# Nanobody substitutions against Immunity protein 50

A lysine sits on a strand of Immunity protein 50, from Pseudomonas, beside the patch where the starting nanobody rests a tryptophan. All structures and binding effects here are computed, not measured.

Target: MKHWNELDGSIFLSKIFSYPVEIGKIALFSFTIENDQPSISMDFDIPEFPDNLPEKWKSTEYNMCRTGITCNDIKDLKILNLPVHEVFTVQINRENDYFTFEAISDSASIKFNTKFISITEPTVYINGPDDYYFK

Starting nanobody: QVQLQESGGGLEQPGGSLRLSCATSGVTRPLVLMGWYRQAPGKQRELVATFIGYGSTKYADFVEGRFTISRDNAKNTVYLQMNGLRPEDTAVYYCHAAKKVWDPDPGDQYWGQGTQVTVSS

Computed backbone of the complex, before any changes:
């Protein structure tokens, strides 16, 4: 898959961006496993910023865009190192009956298979947690 | 493709003023960072001021309220009004733009060729 727009739940993302948003770098904010479901939820910043925001948001000096994924029916989860406040490069591949997910950083990796994957509705907010993202 | 054209640099006295301009052309996707960096001889390139997203701005601490970033979206032009110039403001000033608000790869960002600002007594 090439774009976040290909995931279920992407209607709002497709409305606030005038172009397809490529799956690539994320700045991971949270990672949650519910092992009895089994499910994984992730919240993260994307480096793209919406160019077609609702009018109510344009009067605020938003400068960051946050979204996330919800994955259900997880198998073969592998985590190398604790994923703490890192930038990952994400790849998502569609198989016949499931998706493969992979996020890799300089020091950590998260890999799993999931039957269902959806994107959460993007939000915008003020100030990144780290100014070094601008470099 | 995307081109950034700078103007307005020059020689000025301490306490003087200059206005830098940067016009963009060839844009096919929205630019969500748009602003100015500078590089003095023997120093690393550093942020001066930038727009982020719609109207958010960021200034480096050394600006100390002396510089103001502004833009004319109809002309695809960003400006840097530089007041209270000091000798330490002497540098090449670069216009910078990007399609991403953080960690842009080389293909996601654009630089002007730079304009020299010299402040001497």
């Amino acid at each position: 898959m090439k774009h976040w727009n290909e995931l279920d739940g992407s209607i709002f993302l497709s409305k606030i961006f005038s172009y397809p948003v490529e799956i690539g770098k994320i700045a991971l904010f949270s990672f949650t496993i519910e092992n009895d479901q089994p499910s994984i939820s992730m919240d993260f910043d994307i480096p793209e910023f919406p160019d077609n925001l609702p009018e109510k948001w344009k009067s605020t000096e938003y400068n960051m865009c946050r979204t996330g994924i919800t994955c259900n029916d997880i198998k073969d989860l592998k985590i190398l190192n604790l994923p703490v406040h890192e930038v990952f490069t994400v790849q998502i591949n569609r198989e016949n009956d499931y998706f493969t997910f992979e996020a890799i950083s300089d020091s950590a990796s998260i890999k799993f298979n999931t039957k269902f994957i959806s994107i959460t509705e993007p939000t915008v907010y003020i100030n990144g947690p780290d100014d070094y993202y601008f470099k | 493709q995307v081109q950034l054209q700078e103007s307005g640099g020059g020689l000025e006295q301490p306490g003087g003023s200059l206005r830098l301009s940067c016009a963009t052309s060839g844009v096919t996707r929205p630019l969500v960072l748009m602003g100015w960096y500078r590089q003095a001889p023997g120093k690393q390139r550093e942020l001066v001021a930038t727009f982020i997203g719609y109207g958010s701005t960021k200034y480096a601490d050394f600006v100390e309220g002396r510089f103001t970033i502004s833009r004319d979206n109809a002309k695809n032009t960003v400006y840097l009004q530089m007041n209270g110039l000091r000798p330490e403001d002497t540098a090449v000033y670069y216009c910078h733009a990007a399609k991403k608000v953080w960690d842009p790869d080389p293909g996601d960002q654009y630089w002007g060729q730079g304009t020299q600002v010299t402040v001497s007594s």

Numbering is sequential along each chain, with no antibody scheme. The binder's CDR3 loop puts W102 against target I46, M64, V87 and their neighbours, while binder D103 and D105 pair with the lysine, target K25. CDR1 touches target Y19, F49 and D51, and CDR2 reaches target F49, E61 and N63.

Every substitution is in the binder. Each variant is built on the running best, initially the starting design, and its substitutions carry forward only if it takes over that role.

## R29G/V32T/S56F

Is R29G/V32T/S56F modelled as a tighter or a looser binder than the running best?

Prediction: Tighter, so it becomes the running best.

In CDR2, serine 56 touches only target E61, whereas the broad phenylalanine ring also covers N63 and I126. Binder Y54 trades backbone hydrogen bonds to target D51 and L53 for one to Y62. In CDR1, G29 gives up target Y19, and T32 stays on F49. The ring plausibly helps, but the three substitutions arrive together.

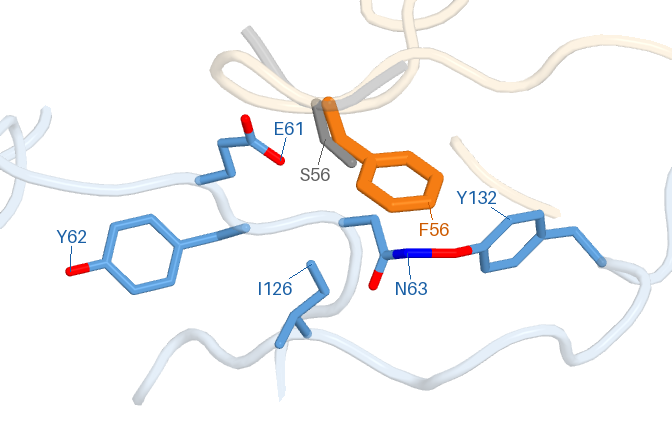
S56F near target E61, N63 and I126, with the old side chain gray, the new one orange and target residues blue. These views use one predicted model apiece and draw its polar contacts as dashes; the discussion ignores those that don't recur across predictions.

## G53A/F56S

If G53A/F56S were built, would it be expected to outbind the running best?

Prediction: Probably not; it would fall far short.

A53 adds a methyl group against target F49, which glycine only grazes. S56 loses target N63 and I126, and binder Y54 loses its bond to Y62. Both the missing ring and crowding at 53 could contribute.

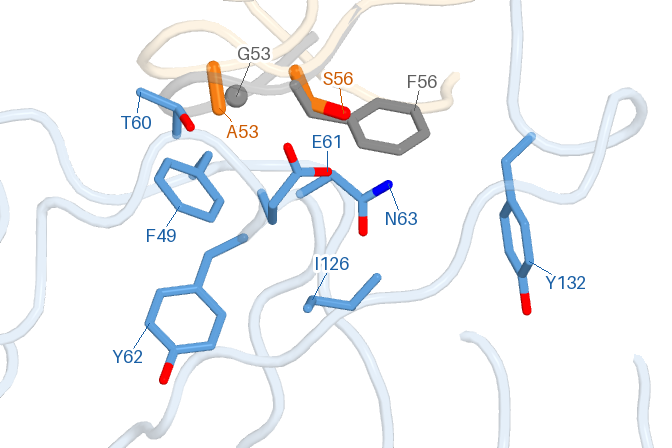
G53A/F56S with target F49, E61, N63 and I126.

## D103A

Would D103A be expected to raise or lower binding?

Prediction: Lower it sharply.

In CDR3, D103 lies against target K25 and forms a salt bridge with it. With alanine, no reliable binding arrangement emerges. A methyl group offers neither charge nor much contact surface, and this variant cannot separate those losses.

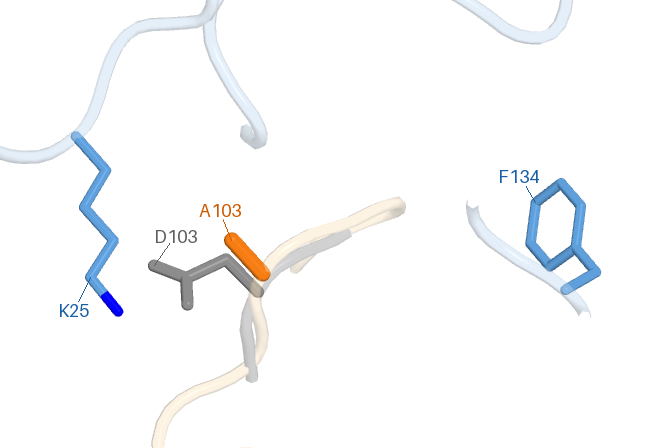
D103A beside target K25 and F134.

## V101L

Which better describes the modelled V101L variant: a stronger binder than the running best, or a weaker one?

Prediction: A much weaker one.

Leucine keeps valine's backbone hydrogen bond to target P47 but leaves F49. Next door, binder W102 loses target M64 and its hydrogen bond to the I46 backbone. Binder I52 and K58 gain contact with target F134, yet the longer side chain seems to unsettle the tryptophan.

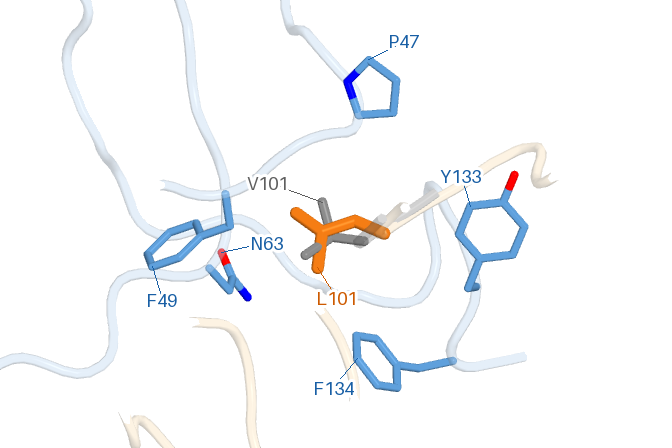
V101L with target P47, F49 and F134.

## A98S

Is A98S predicted to bind more tightly or more loosely than the running best?

Prediction: More tightly, and it becomes the running best.

This CDR3 position loses its contact with target F134, as does binder L33. Meanwhile binder K100 gains a salt bridge to target E48, and D103 regains a backbone hydrogen bond to K25. Serine makes no lasting target contact, so it may act indirectly by shifting the loop.

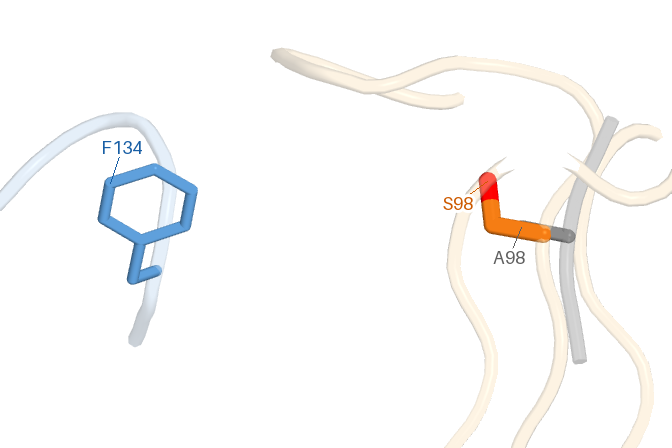
A98S near target F134.

## G29R/T32V

Would a G29R/T32V variant be expected to beat the running best at binding?

Prediction: Most likely, yes. It is the new running best.

Both CDR1 positions return to their starting residues. Arginine reaches target Y19 again, which glycine cannot. Valine touches target F49 as threonine does, but with a wholly nonpolar surface that should suit the ring. Either could account for the gain.

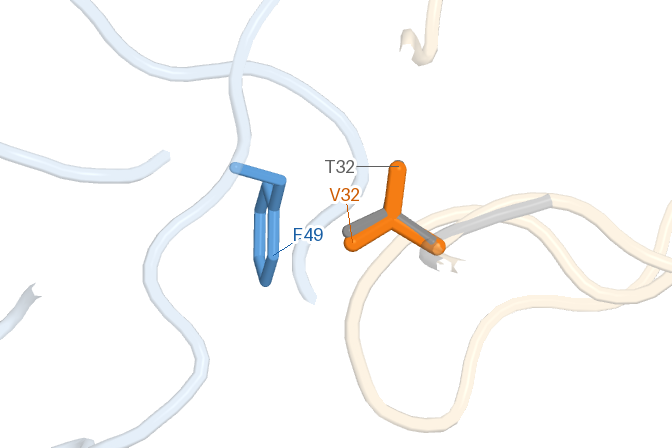
T32V against target F49.

## K100Y/D105E

Should K100Y/D105E raise or lower predicted binding?

Prediction: Lower it greatly.

Y100 still lies against target P47 and E48 but cannot form lysine's salt bridge to E48. The longer E105 keeps the salt bridge to target K25, while binder Y54 loses its bond to Y62. The missing charge pair is a possible cause, though neither substitution is tested alone.

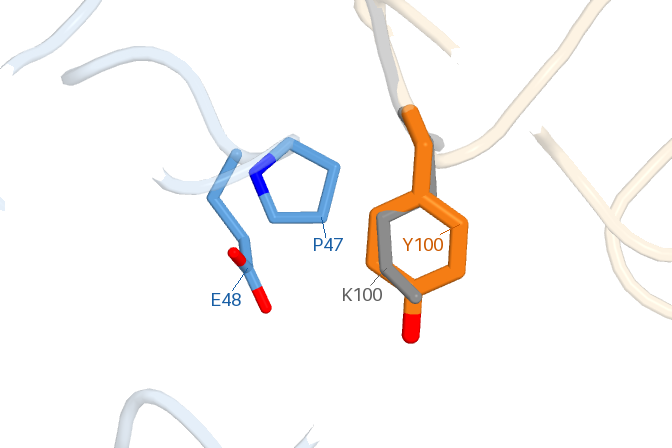
K100Y with target P47 and E48.

## K100I/V101L/P104D

Is K100I/V101L/P104D expected to be a stronger or a weaker binder than the running best?

Prediction: Far weaker.

The model cannot place this variant with confidence. Isoleucine removes the charge facing target E48, leucine repeats an unfavorable change beside P47, and aspartate replaces a proline that skims K25 and may stiffen CDR3. Their shares are unknown.

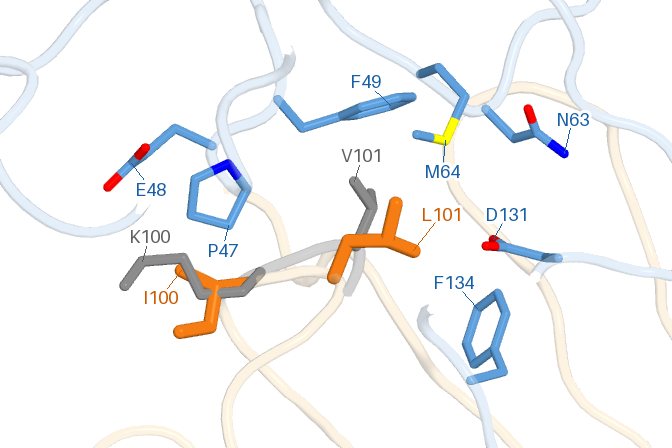
K100I/V101L with target P47, E48 and F49.

## G55P

Against the running best, is G55P modelled as tighter or looser?

Prediction: Much looser.

G55 only brushes target E61, yet proline leaves no dependable bound structure. Glycine allows backbone angles that proline forbids, and CDR2 may need them to position Y54 and F56.

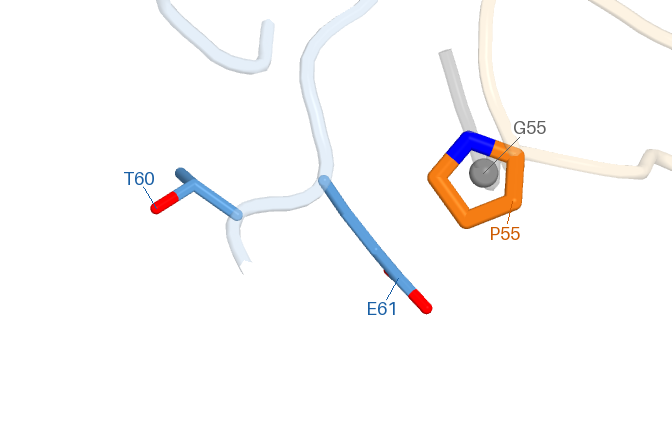
G55P beside target T60 and E61.

## G53A/Y54G

If built, would G53A/Y54G be expected to outdo the running best?

Prediction: Probably not; it would trail badly.

Binder Y54 rests on target F49, L53, K58 and Y62 and hydrogen-bonds to the Y62 backbone. Glycine loses that bond and keeps only glancing contacts. Binder A53 and I52 settle on target F49, apparently a poor replacement for the ring.

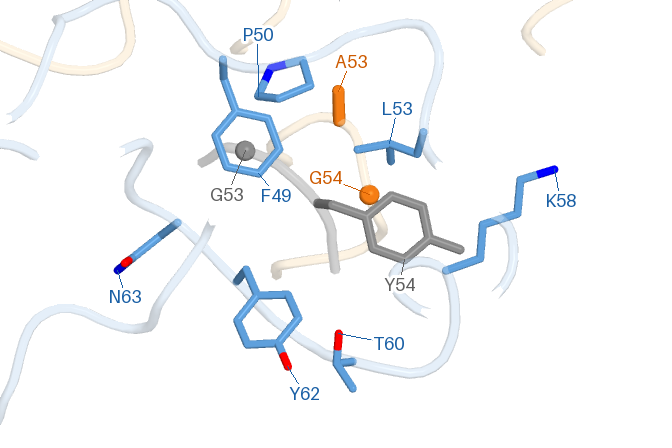
G53A/Y54G with target F49, L53, K58 and Y62.

## Y54G/V101L

Would Y54G/V101L be expected to increase or decrease binding?

Prediction: Decrease it substantially.

G54 keeps the backbone bond to target Y62 this time, but the ring's packing is gone. L101 holds both target P47 and F49, yet binder W102 again loses M64 and its bond to I46. That recurrence suggests leucine's main cost falls on its neighbour.

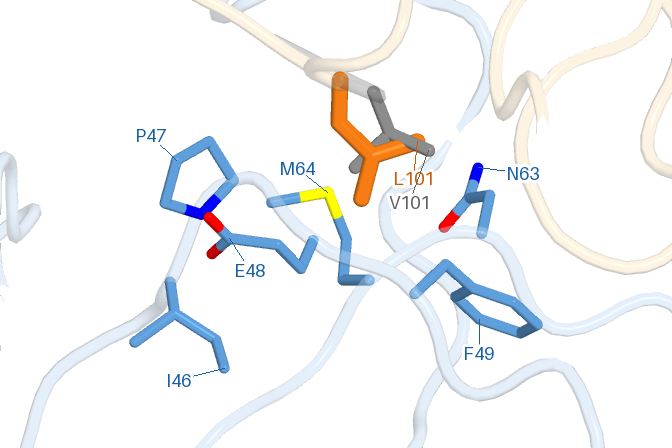
V101L with target I46, P47, F49 and M64.

## L33F/D103N/D105N

Does L33F/D103N/D105N model as a stronger binder than the running best, or a weaker one?

Prediction: A far weaker one.

No convincing complex emerges. The asparagines resemble the aspartates in shape but remove both negative charges facing target K25. Phenylalanine also adds bulk at a CDR1 position with no stable target contact, so charge may be only part of the explanation.

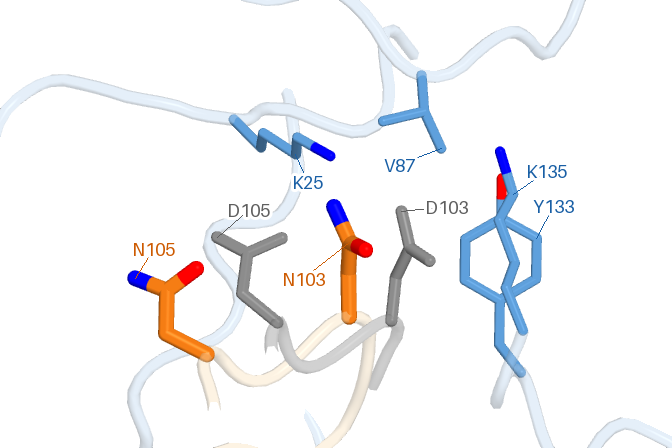
D103N/D105N near target K25, V87 and Y133.

## K58E

Is K58E predicted to be tighter or looser than the running best?

Prediction: Looser, by a wide margin.

The binder's own K58, in CDR2, forms a salt bridge with target D130. Glutamate reverses the charge, and the placement becomes uncertain. Repulsion from D130 and the adjacent D131 is a likely reason.

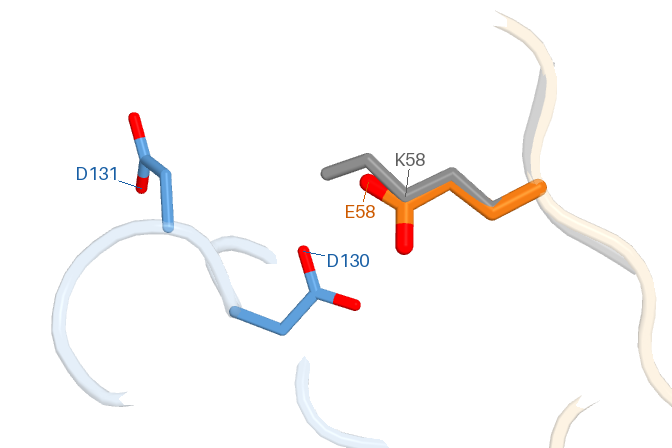
K58E near target D130 and D131, with the variant laid onto the earlier design's pose.

## P30S/D103F

Would P30S/D103F be expected to surpass the running best in binding?

Prediction: Probably not; it would fall short.

F103 keeps the backbone hydrogen bond to target K25 and exchanges the salt bridge for nonpolar contact with V87. In CDR1, S30 keeps target Y19 but loses D51. Binder R29 also leaves target Y19, V101 leaves F49, and W102 loses its bond to I46. Either the bulky ring or the loss of proline's rigidity could spread such a disturbance.

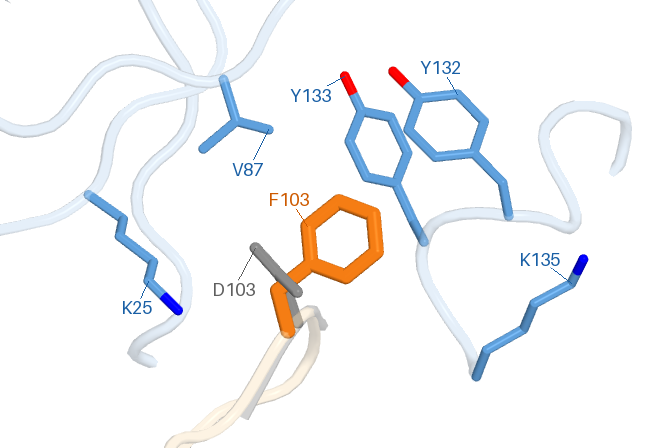
D103F with target K25, V87 and Y133.

## F56N/D103P

Would F56N/D103P raise or lower computed binding?

Prediction: Lower it steeply.

The variant has no trustworthy docked position. Asparagine removes the ring covering target E61 and N63. Proline removes the charge facing target K25 and constrains the backbone beside binder W102. Both may matter.

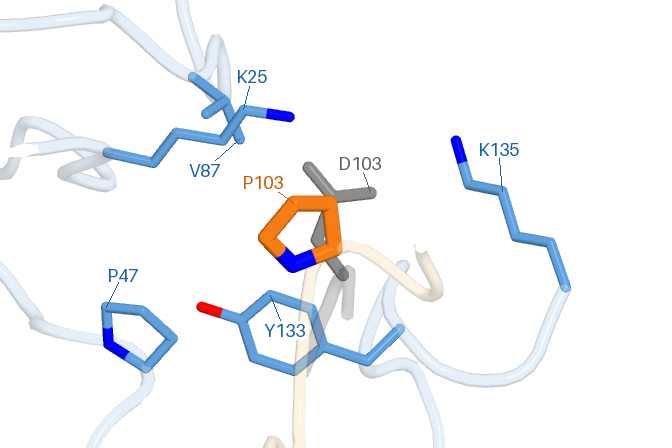
D103P near target K25, P47 and V87.

## I52V/D103L

Is I52V/D103L expected to be a stronger binder than the running best, or a weaker one?

Prediction: Neither; it binds about equally, and the running best stays.

V52 touches target N63 as isoleucine does. L103 gives up the salt bridge to target K25, keeps the backbone hydrogen bond and reaches V87. Binder K100 also loses target E48. Neither salt bridge is therefore indispensable in this model, and leucine's nonpolar contact may compensate.

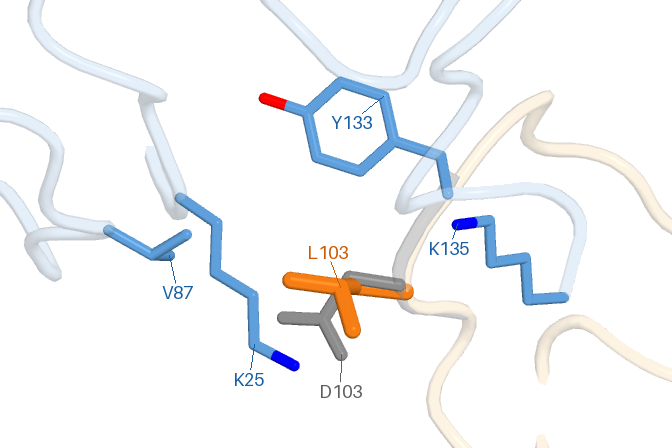
D103L with target K25, V87 and Y133.

## What this target wants from a binder

The overall best is the G29R/T32V variant, which differs from the start only by S56F and A98S. Its interface is confidently modelled, and its predicted binding is far better than the start's.

Final nanobody: QVQLQESGGGLEQPGGSLRLSCATSGVTRPLVLMGWYRQAPGKQRELVATFIGYGFTKYADFVEGRFTISRDNAKNTVYLQMNGLRPEDTAVYYCHASKKVWDPDPGDQYWGQGTQVTVSS

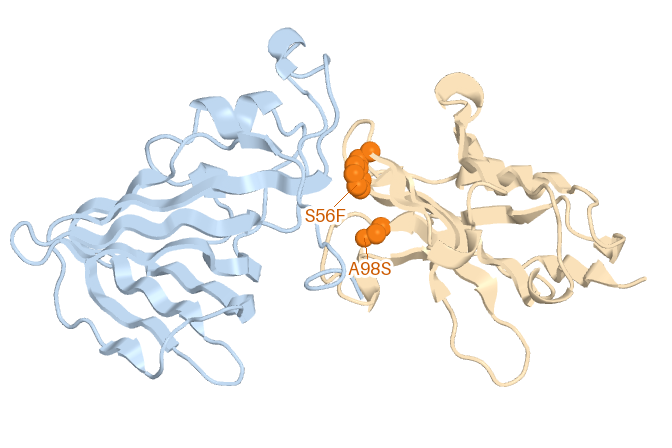
The final complex, with the target pale blue, the binder pale orange and side chains that differ from the start as orange spheres.

In CDR3, the predictions favor compact valine at 101, against target P47 and F49, and serine at 98. W102 makes the broadest contact, around target I46, M64 and V87, although it is never substituted. Aspartates at 103 and 105 suit target K25, and lysine at 100 suits E48. Position 103 also accepts leucine, at least alongside I52V.

In CDR2, they favor aromatic rings at 54 and 56, over target F49 and Y62 and over E61 and N63 respectively. Glycine stays at 53 and 55, and a positive charge at 58 faces target D130. In CDR1, they favor R29 and P30 on target Y19, with V32 on F49.

The clearest substitutions to avoid, each predicted to be costly alone, are V101L, D103A, G55P and K58E. Variants that remove either CDR2 ring or neutralize both aspartates also fare poorly, though always with other changes present.